Reshaping an antibody Fv against a head-tail adaptor protein

A tryptophan on one strand of the head-tail adaptor protein is the landmark of the site studied here, a surface of strands and loops rich in lysine and arginine. The structures, and the effects of every sequence change, were inferred by computation rather than measured.

Target sequence: MDAGKLNDRITIKRLTRVSDNFGGYNSTLADVKTAWCDLKEKSGEIEMENGKRQHSIVVEIIMRKKTADEISVGDIFVVEGQTQKYRINDMYESDLKYYVKIKATKTD

Starting Fv: VH: EVQLVESGGSVVQPGRALRLSCAASGITFSDYNMYWVRQAPGKGLEWLGVIIYSSGTAYYADSVKGRFTISRDNSKNTLYLQMNSLRIEDTAVYYCAKLGMEISEYDTFTQVWGQGTTVTVSS VL: QSVLTQPRSVSGSPGQSVTISCTGTSSDRGLFEFLSWYQQHPGKAPKFMIYDADDRPSGVPDRFSGSKSGNTASLIISGLQAEDEADYYCSSLGSIGRVVFGGGTQLTVL

Numbering runs sequentially along each chain, without a standard antibody scheme. Binder residues are marked VH or VL, and unmarked residues are the target's. In the starting model, VL F34 and VL L93 lay against the tryptophan, W36. VH M101 and VH I103 paired their backbones with L6 and G4, while VH D107 and the CDR-L2 aspartates faced R64 and K66.

Round 1 introduced VH E102D, VH S104T and VL G97F, which together improved predicted affinity. VH E102 had only grazed G4, K5 and Y99, whereas the shorter aspartate settled against K5, a suitable neighbour for an acid. VH 104 stayed at the margin near Y99. In CDR-L3, phenylalanine reached E80 and G81, where glycine had made no lasting contact. Either new contact could have helped, and all three substitutions passed into the current lead.

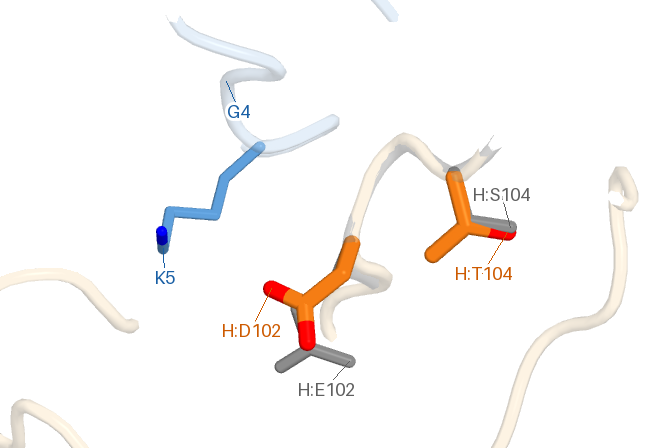
VH E102D and VH S104T near G4 and K5, with old side chains gray, new ones orange and target residues blue. Only one of the repeated predictions is pictured each time, with dashes for its possible hydrogen bonds; a bond that most other predictions lack is treated as absent in the text.

In round 2, VH T104V, VH Y106L and VL S95R made predicted binding stronger. VL S95 had hydrogen-bonded to E80; the longer, positive arginine formed a salt bridge with it and also hydrogen-bonded to T11. This was the likeliest source of the gain, since the two CDR-H3 positions hardly engaged the target and VL F97 lost its packing against E80 and G81. All three were kept.

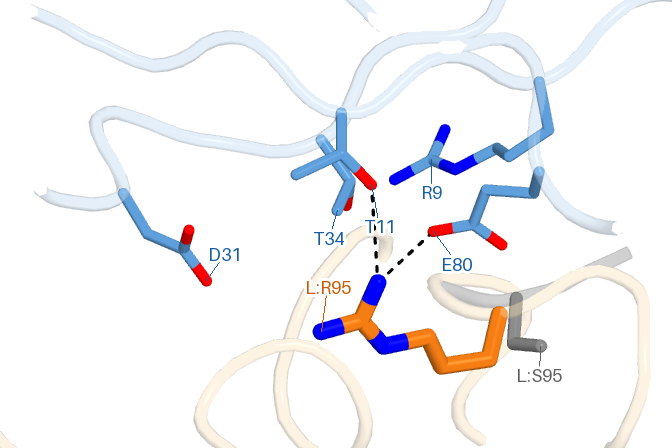
VL S95R with R9, T11, D31, T34 and E80.

Versus the current lead, the round 3 variant, VH Y32D with VH Y35D and VL G94V, was predicted to bind far worse. No reliable complex emerged, so only the old contacts offered clues. VH Y32 had rested on K5, VH Y35 had brushed W36, and the backbone of VL G94 had hydrogen-bonded to R9 and T34. A branched side chain might have crowded that close approach, although losing the aromatic rings could also have mattered.

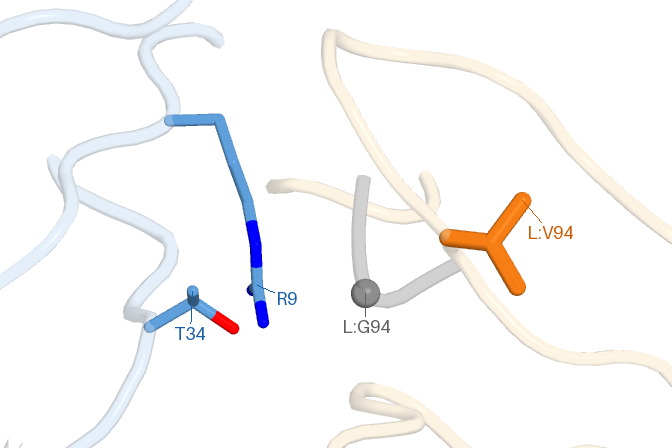
VL G94V near R9 and T34, laid onto the current lead's pose.

Round 4 combined VL Y51R, VL D55I and VL G94L, and was classed as strongly reducing predicted affinity. Again the model could not place the Fv with confidence. VL D55 had formed salt bridges with R64 and K66, which isoleucine cannot do, and arginine at framework position VL 51 would bring a like charge near R64. Leucine also added bulk at VL 94.

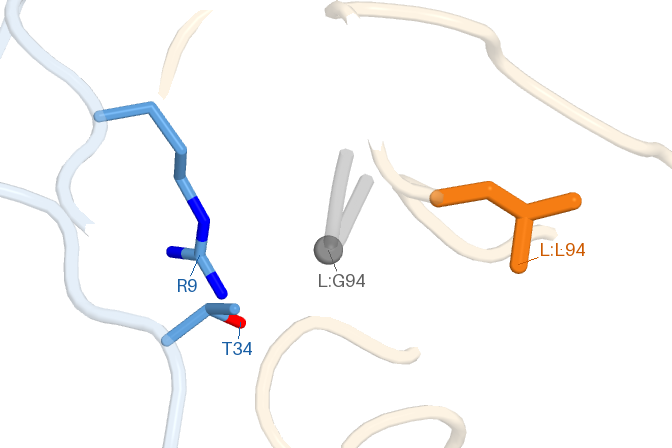
VL G94L beside R9 and T34, superimposed on the current lead's pose.

Round 5 applied VH V104T and VH L106D, which raised the expected affinity. The restored threonine skimmed Y99 just as valine had. Aspartate lightly touched Y98, where leucine had made no steady contact, and the intervening VH E105 now lay against L96. These modest changes explained little, though a polar pair may suit this exposed stretch of CDR-H3 better than a hydrophobic one. The variant became the current lead.

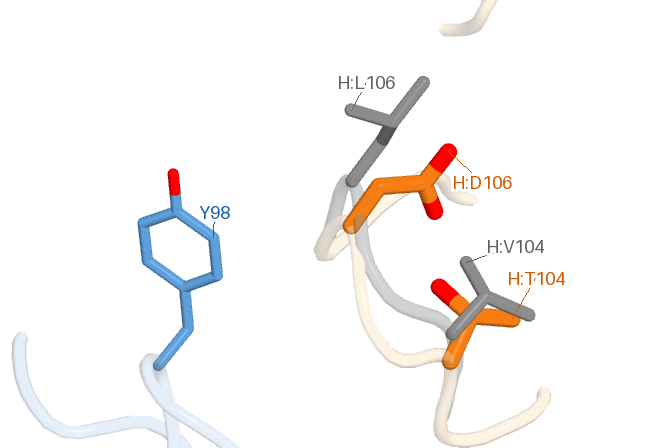
VH V104T and VH L106D near Y98.

In round 6, VL R29V, VL F34L and VL R95S made modelled binding much weaker. Valine packed against D31, V32 and K33, where arginine had only brushed D31, and leucine still met W36. However, serine at VL 95 gave up the bonds to E80 and T11, and VL E33 lost its hydrogen bonds to T34. The added packing apparently could not repay those polar losses.

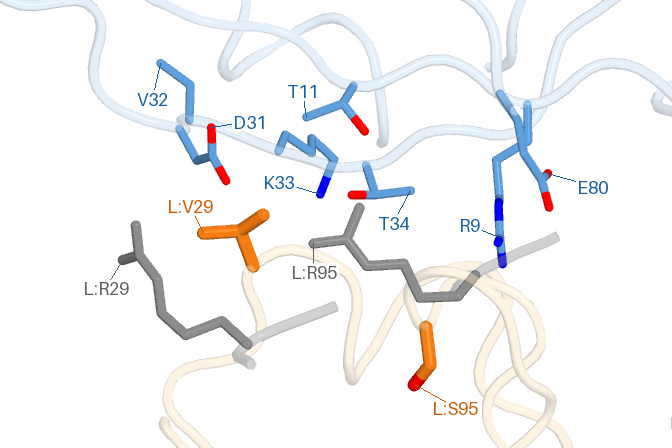
VL R95S and VL R29V with R9, T11, D31 to T34 and E80.

Against the current lead, round 7's VH M101S, VL F34L and VL L93P were expected to bind far less well. Serine preserved the backbone pairing with L6, and VL L34 still touched W36. Proline, which has no amide hydrogen to donate, lost the backbone hydrogen bond and packing that VL L93 had made with W36, and lay against R9 instead. VL E33 also lost its salt bridge to R9 and its hydrogen bonds to T34.

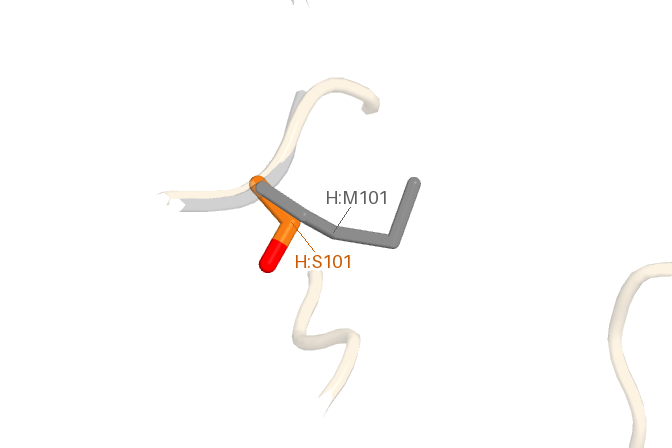
VH M101S, with no target residue close enough to be drawn.

Round 8 paired VL E33D with VL F34L and proved strongly affinity-reducing in the prediction. Aspartate, one methylene shorter, kept the contact with K33 and the bond to the T34 backbone, but no longer reached R9 or the T34 side chain. Leucine spread over T34, A35 and W36, while the VL D52 bridge to K66 and the VL R95 bridge to E80 disappeared. Conservative substitutions had seemingly disturbed a wide area.

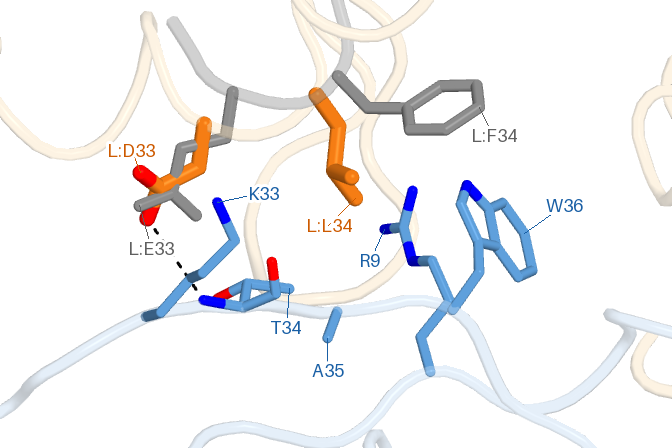
VL E33D and VL F34L with R9 and K33 to W36.

Round 9 brought VL L93P and VL I96G, which greatly weakened predicted affinity. Proline only skimmed R9 and W36. Glycine retained the backbone bond to E80 but surrendered the isoleucine's packing against R9, W36 and E80. The tryptophan thus lost hydrophobic cover from both positions, and VL E33 traded its bonds to R9 and T34 for a salt bridge with K33.

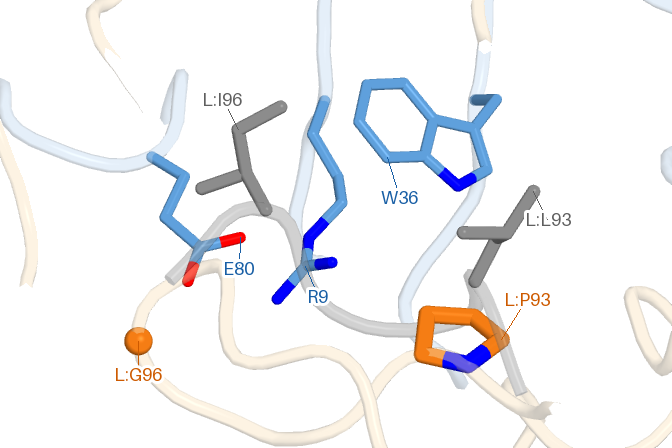
VL I96G and VL L93P with R9, W36 and E80, the old binder laid onto the new pose.

In round 10, VH I52R, VH M101S and VL F34L made computed binding far weaker. The new CDR-H2 arginine scarcely reached E80, serine kept the backbone pairing with L6, and leucine covered T34 to W36. Elsewhere, the salt bridges from VL E33 to R9 and from VL D52 to R64 were lost. Leucine at VL 34 kept touching W36 but may have supported the surrounding loops less well than the flat phenylalanine ring.

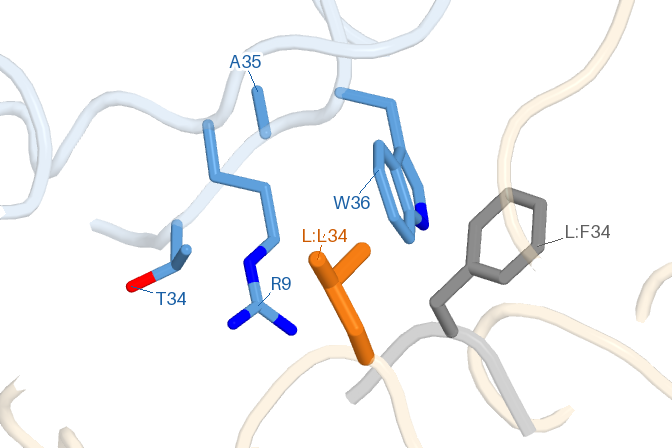
VL F34L with R9, T34, A35 and W36.

Compared with the current lead, VH Y53S, VH I103T and VL Y51D in round 11 were predicted to bind much worse. No trustworthy binding arrangement was found. VH Y53 had packed against N7 and D8 and hydrogen-bonded to D8, a reach that serine lacks. VH I103 had nestled among G4, K5, L6, I62 and Y99, a largely nonpolar niche probably ill suited to threonine. The effect of placing an acid at VL 51, near R64, could not be separated.

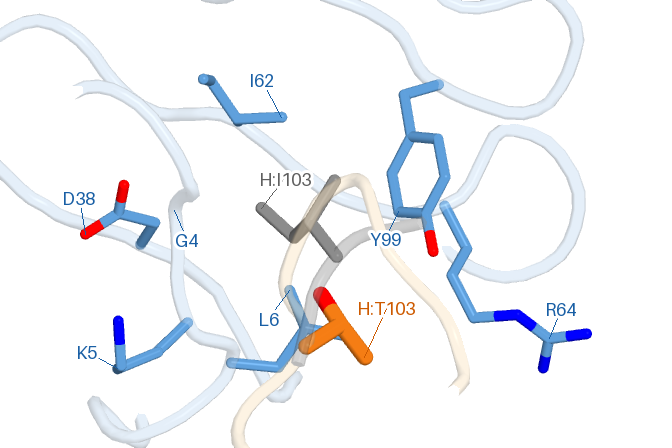
VH I103T amid G4 to L6, D38, I62, R64 and Y99, laid onto the current lead's pose.

Round 12 comprised VH D106S, VH F109I and VL G94S, and its predicted class was sharply affinity-reducing. VH 106 still brushed Y98. VH F109 had packed against L6 and R64, but isoleucine only grazed R64. Serine at VL 94 held the backbone bond to R9 and lost the one to T34, while VL E33 let go of both residues. Even a small side chain may have been unwelcome at VL 94.

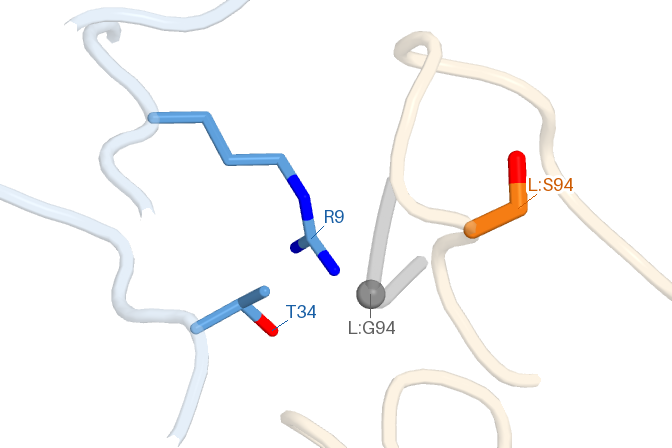
VL G94S with R9 and T34.

Round 13 tested VL F34L and VL L93P, which lowered predicted affinity by a wide margin. Leucine stayed on W36, proline lost hold of it, and VL E33 again shifted from R9 and T34 to K33. This was round 7 without VH M101S, so the VL pair sufficed for a large loss, although their separate shares remained unknown.

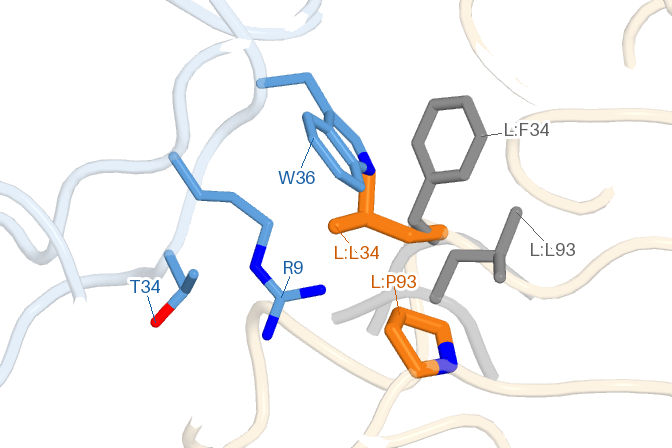
VL F34L and VL L93P with R9, T34 and W36.

In round 14, VH Y32K, VL Y51M and VL G94K made expected binding far weaker. The model gave no dependable complex. Lysine would replace the VH Y32 ring on K5 with a like charge, and at VL 94 would add both bulk and positive charge beside R9. Methionine replaced a tyrosine that had only brushed R64.

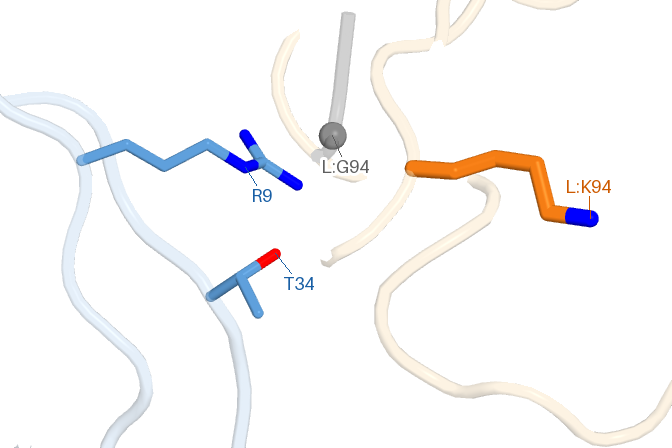
VL G94K near R9 and T34, superimposed on the current lead's pose.

Versus the current lead, round 15's VH D107Q, VL R95K and VL I96D were modelled as binding far worse. Neutral glutamine lost the salt bridge to R64 and the hydrogen bond to Y99, merely skirting L96 to Y99. Lysine kept the charge at VL 95 but lost the bonds to E80 and T11. Aspartate at VL 96 abandoned the packing on R9 and W36 and put an acid near E80, which was probably unfavorable.

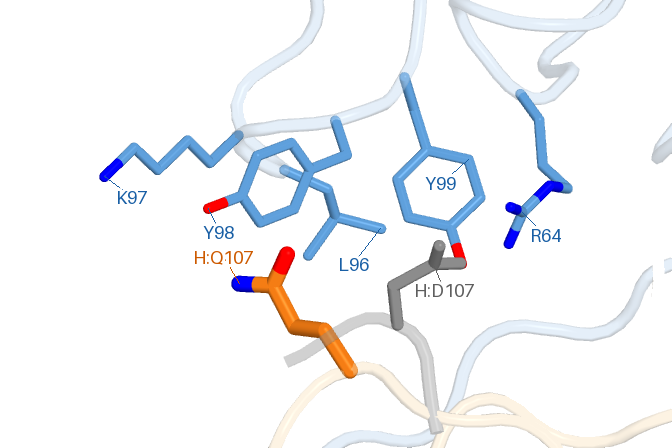
VH D107Q with R64 and L96 to Y99.

The best design overall came from round 5. It differed from the start by VH E102D, VH S104T, VH Y106D, VL S95R and VL G97F, and was predicted to bind far better, with moderate confidence in its modelled interface.

Final Fv: VH: EVQLVESGGSVVQPGRALRLSCAASGITFSDYNMYWVRQAPGKGLEWLGVIIYSSGTAYYADSVKGRFTISRDNSKNTLYLQMNSLRIEDTAVYYCAKLGMDITEDDTFTQVWGQGTTVTVSS VL: QSVLTQPRSVSGSPGQSVTISCTGTSSDRGLFEFLSWYQQHPGKAPKFMIYDADDRPSGVPDRFSGSKSGNTASLIISGLQAEDEADYYCSSLGRIFRVVFGGGTQLTVL

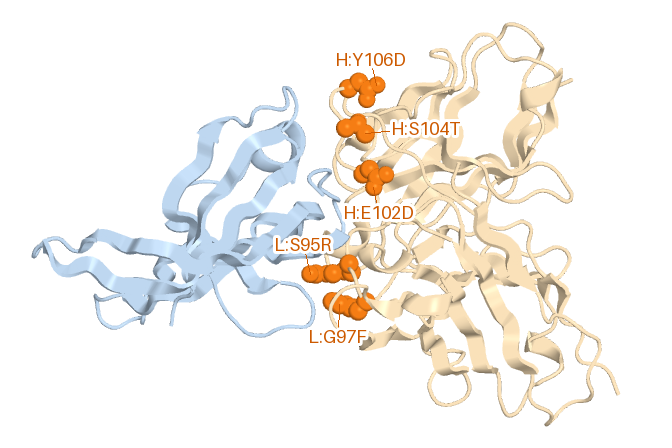
The final complex, with the target pale blue, the binder pale orange and side chains that differ from the start as orange spheres.

Because substitutions always came in groups, the preferences at single positions remained inferences. The predictions favored hydrophobic cover for W36 from VL F34, VL L93 and VL I96, with glycine at VL 94 and the full reach of glutamate at VL 33 to engage R9 and T34. They favored arginine at VL 95 for E80 and T11, and acids at VH 107, VL 52, VL 54 and VL 55 facing R64 and K66. Around G4 to D8, they favored isoleucine at VH 103 and aromatic rings at VH 32, VH 53 and VH 109, while the periphery of CDR-H3 accepted small polar residues. They disfavored variants with a side chain at VL 94, proline at VL 93, smaller residues around W36, or added positive charge beside the target's lysines and arginines.